Side-chain requirements of a minibinder against a THD domain

The site posed a problem of mixed chemistry. Its β-strands presented aromatic and aliphatic side chains, which gain from being shielded from water, while the adjoining loops carried polar and acidic groups, which are costly to bury without a partner. A binder had to accommodate both. The target was a THD domain-containing protein from Euteleostomi, and the binder was a 63-residue miniprotein with two helices.

Target sequence: GMRNRRRKREPERSTHKQSFLHLVAKRNTPLIQQAGSSTVIPLSVAIKHGQALSEKENRILVHEDGYYMVFGQIMYFNTGNPMGHIIQRRKFNVVGSESREVALFRCVQSMPKAQASNSCYTAGFIKLDQGDELELLIPDRPYADVSVNEDSTFFGALQLL

Starting binder: MIITDGGIDDETLVKILQVFIDHQDAFIALYERRGREDQVAERSEYRAKYRRRLREAERRAAQ

Here is the predicted structure of the unmutated complex.
């Protein structure tokens, strides 16, 4: 009808409960320093399918309770120090004295002197609630030098159940 | 939390592998549009691996 023209939505598919989101580094965009000595990579959407996951301010926003696979990879250029990242959950509902921010998965990689770059990948499965957010954080490395190649640096989630 | 073979039944594994296959299909479609034949080949190998595991899980679930 006149009021109800659908806006740019994909046609309904047989797998509409299946959602996944894959974020990649933005080109030509500096890393973001956050409070608490964390660094965030500016991200853009490469693949979005379904309605359970979206990008918001370089975070993944969860729209449906469920069981998810969450993953992240960062390729670092040599800095002489071990490099790594944390995938952090920001809980929408906080009960009692529990923390709003919860580190879910971590990786750390050595940076051998002779090696120009190295990748650090982590993934895991976790139950998430509607309203939860996920972040990819580089702790304590304000001068991190990361690849913005989409094959090397990415952050995403899959709705499994 | 990490999925292990000892931690889920075959019917659940079939569902999860179907999601992994669909995810690779989305990548293949993207990289075909961008002309990235190297990535199409890589993602197709992952998809083939997941399809083999799917068939194996389906056989076990059917007994």

All structures and binding effects described here were computed, and none was measured. Each candidate was built from, and compared with, the best design so far, termed the reference. Initially, the binder's first helix lay across target residues Leu161, Leu160, Leu158, Met69, Phe71, Phe20, His22 and Ile47, while its far end and the following turn approached target Glu150 and Asp151.

1. The first candidate carried lysine in place of binder Arg36, a loop residue that formed salt bridges with target Glu150 and Asp151. Predicted binding under this substitution was impaired. Lysine found no lasting partner, and the binder shifted, losing contact with target Leu161 and gaining it near Phe125. Since the charge was conserved, arginine's reach and broad guanidinium group probably mattered.

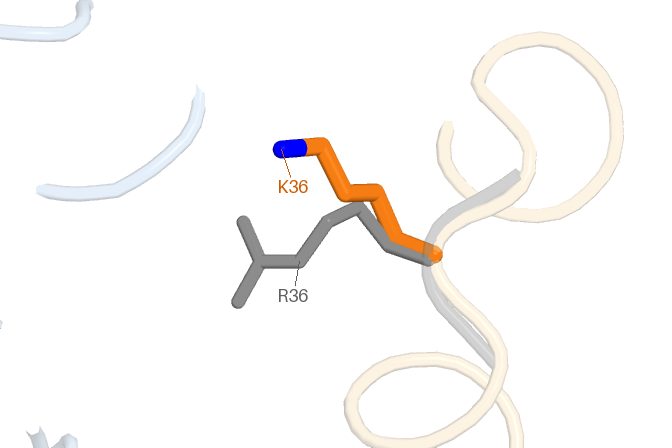
Lysine in place of Arg36, with the old binder overlaid on the new pose, the old side chain gray and the new orange; target residues, otherwise blue, were too distant to draw. Each close-up shows one of several predicted models, with close polar atoms joined by dashes; some don't hold up in repeat predictions, and the text doesn't count them.

2. Phenylalanine in place of binder Ile2 was combined with aspartate in place of Phe27 and leucine in place of Arg36. Ile2 had grazed target residues 123–125, Phe27 had rested against target His22 and Ile47, and Arg36 had paired with the acidic loop. Computed affinity went down sharply. No reliable pose emerged. Removing both an aromatic contact and the salt bridges was a plausible cause, although the effects could not be separated.

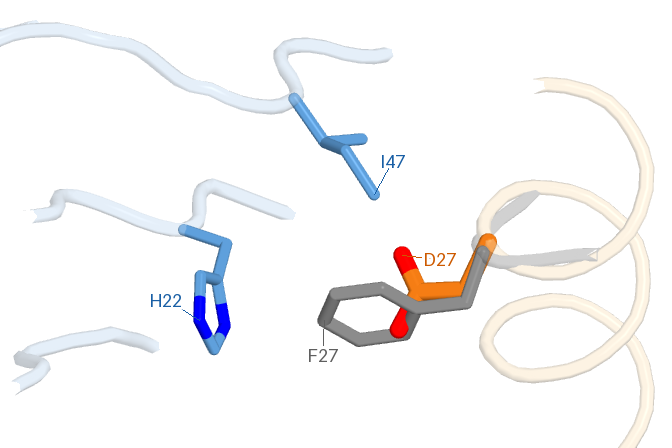
Aspartate in place of Phe27 near target His22 and Ile47, overlaid on the earlier pose.

3. Isoleucine was introduced in place of binder Asp22, a first-helix residue that only brushed target Phe20. Here the substitution greatly lowered predicted binding. The binder could not be placed with confidence, a result that aspartate's marginal contact did not explain.

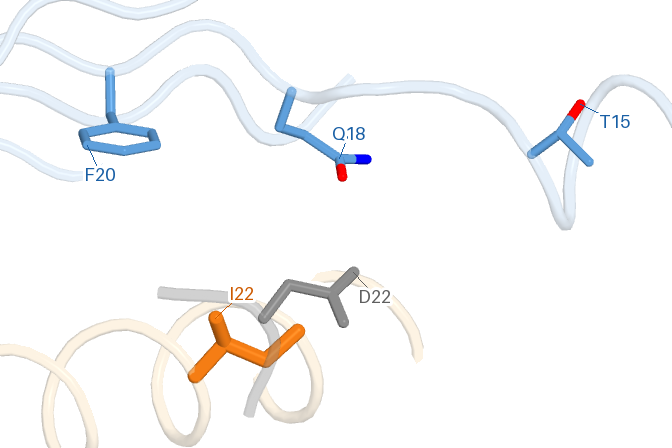
Isoleucine in place of Asp22 near target Thr15, Gln18 and Phe20.

4. The binder received leucine in place of Ile2, histidine in place of Phe20 and phenylalanine in place of Asp22. Its Phe20 had lain against target Met69 and Leu158, while the other two made only glancing contacts. In short, much worse binding was predicted. The pose was again uncertain. A polar imidazole may have suited the methionine and leucine surface poorly, but the accompanying substitutions prevented attribution.

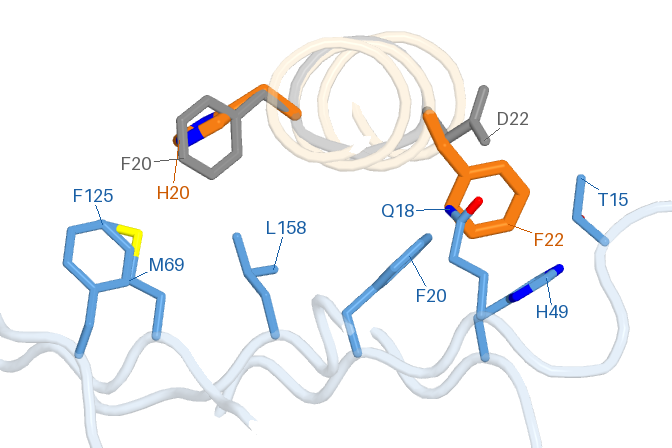
Histidine in place of Phe20 and phenylalanine in place of Asp22, overlaid on the earlier pose, with target residues including Phe20, Met69 and Leu158.

5. Alanine was placed at binder Val19, which had sat against target Gln18 and Leu160 from the first helix. Modelled binding was impaired. Alanine scarcely reached Leu160, and the binder slid so that its Phe20 and His23 both left target Leu158. Valine's branched side chain apparently helped to hold the helix in register.

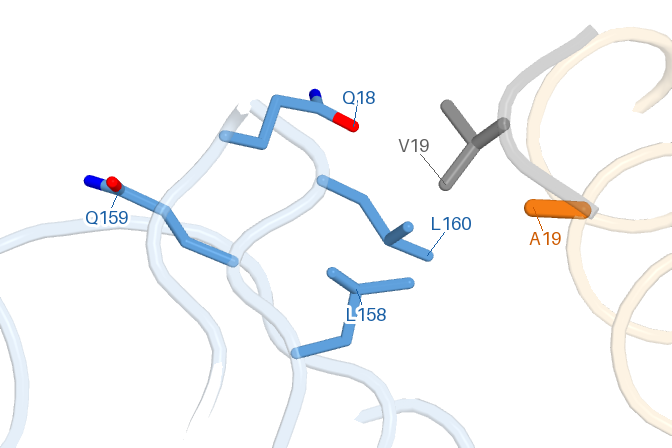
Alanine in place of Val19 near target Gln18, Leu158, Gln159 and Leu160.

6. This candidate combined leucine in place of binder Thr12, isoleucine in place of Asp22 and glutamine in place of Tyr31. Thr12 had met target Leu161, Asp22 had skimmed target Phe20, and Tyr31 had lightly touched the acidic loop. Predicted affinity went down steeply. No dependable pose was found. Isoleucine at position 22 had done the same alone, so little could be inferred about the other substitutions.

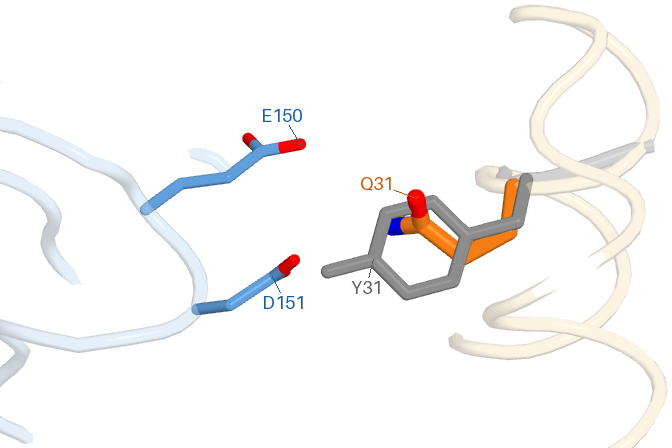
Glutamine in place of Tyr31 near target Glu150 and Asp151, overlaid on the earlier pose.

7. Phenylalanine in place of binder Met1 was joined by arginine in place of Lys15 and tyrosine in place of Leu30. Met1 had made a backbone hydrogen bond with target Phe125, Lys15 had grazed target Leu161, and Leu30 had leaned on target Ile47. Here the substitutions raised predicted binding, and all three passed into the new reference. Phe1 rested against Phe125, while Arg15 remained marginal. Tyr30 covered target Ala46, Ile47 and Glu150 and hydrogen-bonded to the last. A ring tipped with a hydroxyl seemed suited to this boundary between nonpolar and acidic surface, although the gain belonged to the set.

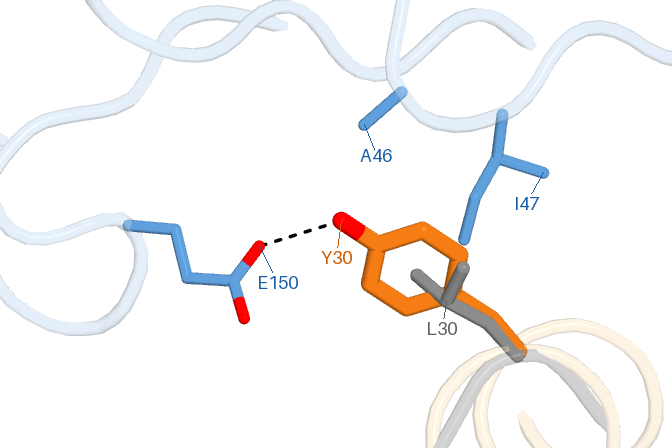
Tyrosine in place of Leu30 near target Ala46, Ile47 and Glu150, with the old binder overlaid on the new pose.

8. Isoleucine was tested in place of binder Tyr30, which spanned target Ala46, Ile47 and Glu150. The computed verdict was much worse binding. Isoleucine held no stable contact, and the binder shifted, moving its Phe20 from target Leu158 and Leu160 toward Ala123 and Gly124. A short side chain lacking a hydroxyl evidently could not secure this end of the helix.

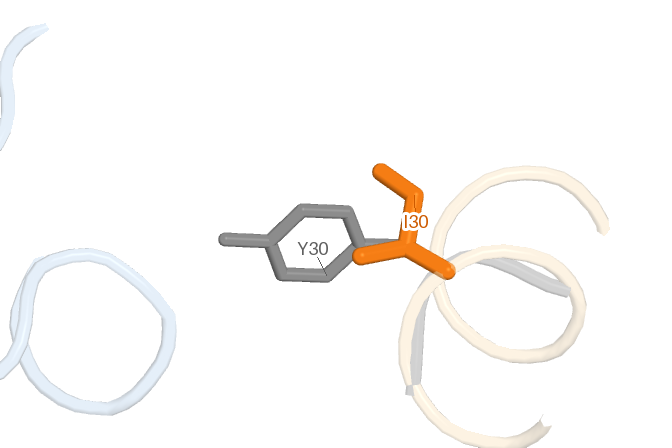
Isoleucine in place of Tyr30, with the old binder overlaid on the new pose and no target residue near enough to draw.

9. Arginine was next tested in place of the same Tyr30, with its ring contacts and hydrogen bond to target Glu150. Predicted binding was severely impaired. Arginine formed salt bridges with target Glu150 and Asp151, but in a different pose and without the contacts to Ala46 and Ile47. Together with the isoleucine result, this suggested that neither charge nor hydrophobicity alone reproduced tyrosine's fit.

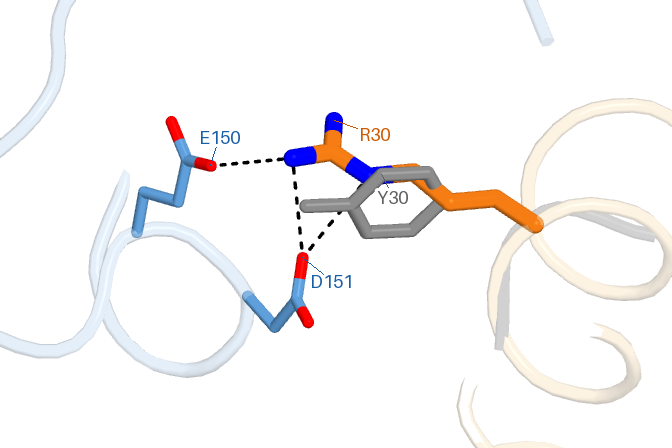
Arginine in place of Tyr30 near target Glu150 and Asp151, with the old binder overlaid on the new pose.

10. Valine was introduced in place of binder Ala26, which faced target Phe20 from the first helix. Under this substitution, modelled affinity went down sharply. Valine touched both target Phe20 and Ile47, but binder Arg36 lost its salt bridge to Glu150. Extra bulk at a close approach may have displaced the helix enough to disturb more valuable interactions.

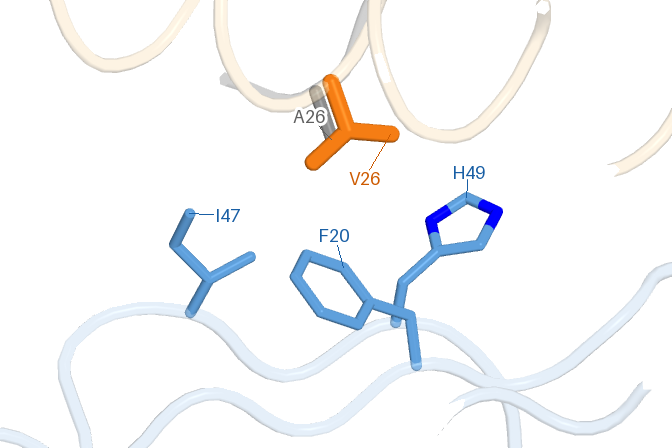
Valine in place of Ala26 near target Phe20, Ile47 and His49.

11. Leucine alone was tested in place of binder Arg36, the partner of target Glu150 and Asp151. Here the substitution lowered predicted binding. Leucine lay against Glu150, and an unfavorable approach of binder Asp38 to Asp151 disappeared, but the salt bridges were gone. As with lysine, the loss pointed to a specific role for the guanidinium group.

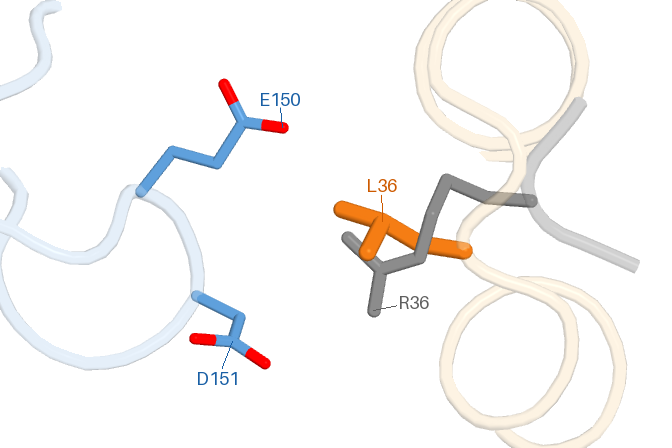
Leucine in place of Arg36 near target Glu150 and Asp151.

12. The binder received valine in place of Phe1, tryptophan in place of Ala26 and tryptophan in place of Glu58. Phe1 had contacted target Phe125 and Ala26 target Phe20, whereas Glu58, in the second helix, had no regular partner. In brief, worse binding was expected. In a changed pose, Trp26 met target Phe20, His22 and Ile47, while Val1 only grazed target residues 123–125 and Trp58 brushed target Arg9. The rearrangement was consistent with limited room at position 26, without isolating that cause.

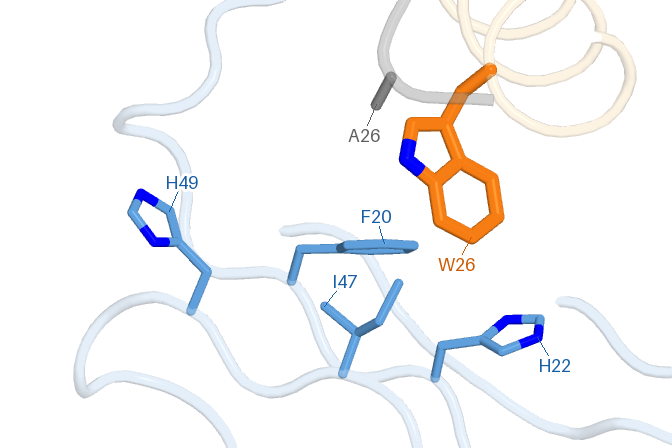
Tryptophan in place of Ala26 near target Phe20, His22, Ile47 and His49.

13. Tyrosine was introduced in place of binder His23, which lay against target Phe20 and Leu158 midway along the interface. Predicted binding was improved, and the candidate became the reference. Tyrosine kept those contacts and added a hydrogen bond to target His22, while binder Ile16 and Ala26 regained target Leu160 and Ile47, respectively. The longer ring probably carried its hydroxyl to a polar partner while still covering the nonpolar strand surface.

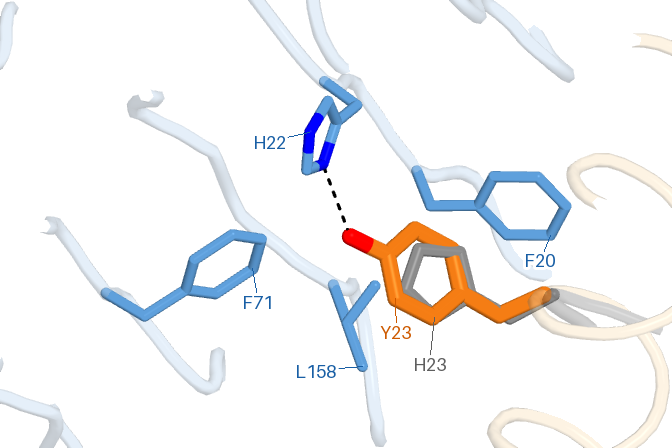
Tyrosine in place of His23 near target Phe20, His22, Phe71 and Leu158.

14. Glutamine in place of binder Tyr23 was combined with leucine in place of Arg36 and glutamate in place of Gln39. Tyr23 had engaged target Phe20, Leu158 and His22, Arg36 the acidic pair, and Gln39, in the second helix, target Asp151. Computed affinity went down. Gln23 retained the nonpolar contacts without the hydrogen bond, Leu36 hardly reached Glu150, and Glu39 brought negative charge beside Asp151. Binder Tyr31 also lost a hydrogen bond to Asp151. Any of these changes could have contributed.

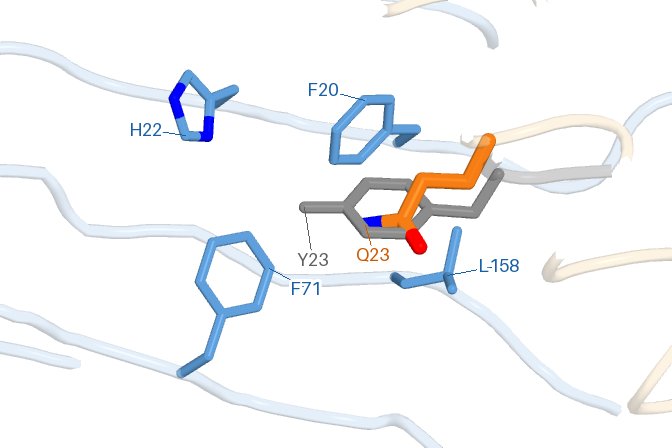
Glutamine in place of Tyr23 near target Phe20, His22, Phe71 and Leu158.

15. Serine was tested in place of binder Asp9, a loop residue with no persistent target contact. Here the substitution kept predicted binding about steady, and the reference was retained. Serine likewise stayed clear of the target, which presumably explained the tolerance.

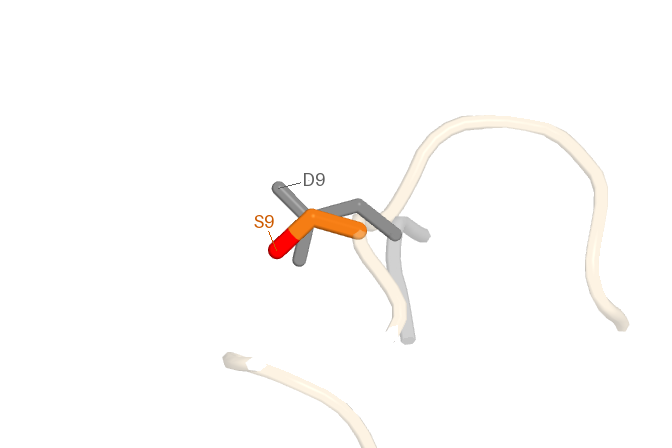
Serine in place of Asp9, with no target residue near enough to draw.

16. This candidate carried glutamate in place of binder Gln18 and threonine in place of both Tyr23 and Phe27. Gln18 had touched target His16, while the two rings had covered target Phe20, Leu158, His22 and Ile47. The prediction, in short, was much worse binding. Glu18 lost contact, Thr23 kept Phe20 and Leu158 without bonding to His22, and Thr27 only skimmed target Phe20 and Ile47. Reduced aromatic coverage was a likely contributor, though it was not tested separately.

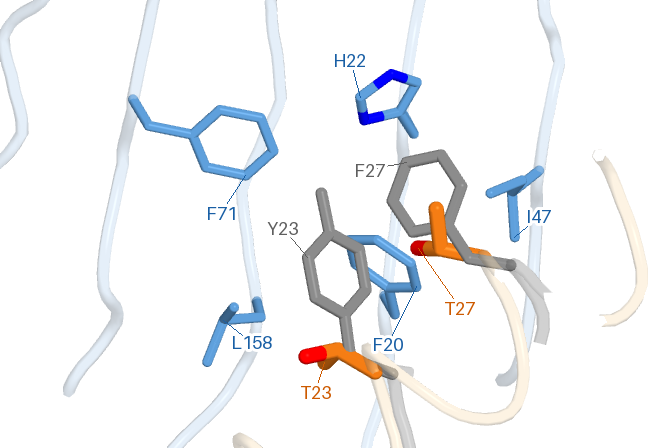
Threonine in place of Tyr23 and Phe27 near target Phe20, His22, Ile47, Phe71 and Leu158.

17. The binder received glutamate in place of Asp22, glutamine in place of Tyr30 and glutamate in place of Gln39. These residues had contacted, respectively, target Phe20, the Ala46–Ile47–Glu150 patch and Asp151. Modelled binding was severely impaired. Glu22 still met Phe20, but Gln30 offered only a hydrogen bond to the Ala46 backbone, and Glu39 faced the like charge of Asp151. Loss of the ring and electrostatic repulsion may both have contributed.

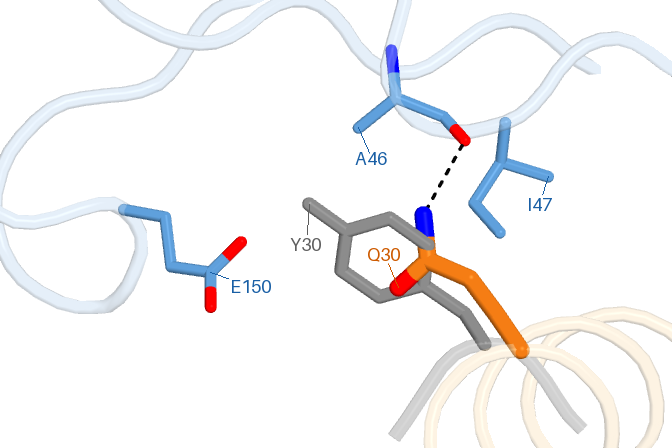
Glutamine in place of Tyr30 near target Ala46, Ile47 and Glu150.

The best design overall was candidate 13, which carried Phe1, Arg15, Tyr23 and Tyr30 in place of the starting residues. It was predicted to bind far better than the starting design, with a confidently modelled interface.

Final binder: FIITDGGIDDETLVRILQVFIDYQDAFIAYYERRGREDQVAERSEYRAKYRRRLREAERRAAQ

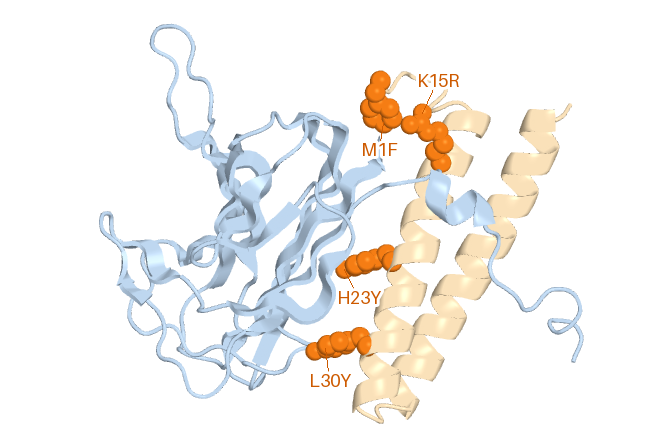
The final complex, with the target pale blue, the binder pale orange and side chains differing from the start as orange spheres.

The predictions favored a first helix that covered the target's strands with nonpolar side chains: binder Ile16 and Val19 on Leu160, Phe20 on Met69 and Leu158, and Phe27 on His22 and Ile47. Where nonpolar surface met a polar group, they favored tyrosine, at binder position 23 for target His22 and at position 30 for target Glu150. The target's acidic loop was best served by arginine at position 36, supported by neutral Tyr31 and Gln39. Position 26 did best as alanine and position 22 as aspartate, the latter for unclear reasons.

The predictions disfavored shrinking binder Val19, enlarging Ala26, placing isoleucine at position 22, and replacing Tyr30 or Arg36, even with lysine in the latter case. Evidence from combined substitutions also argued, less firmly, against removing the rings at binder positions 20, 23 and 27 or placing an acidic side chain at position 39, beside target Asp151.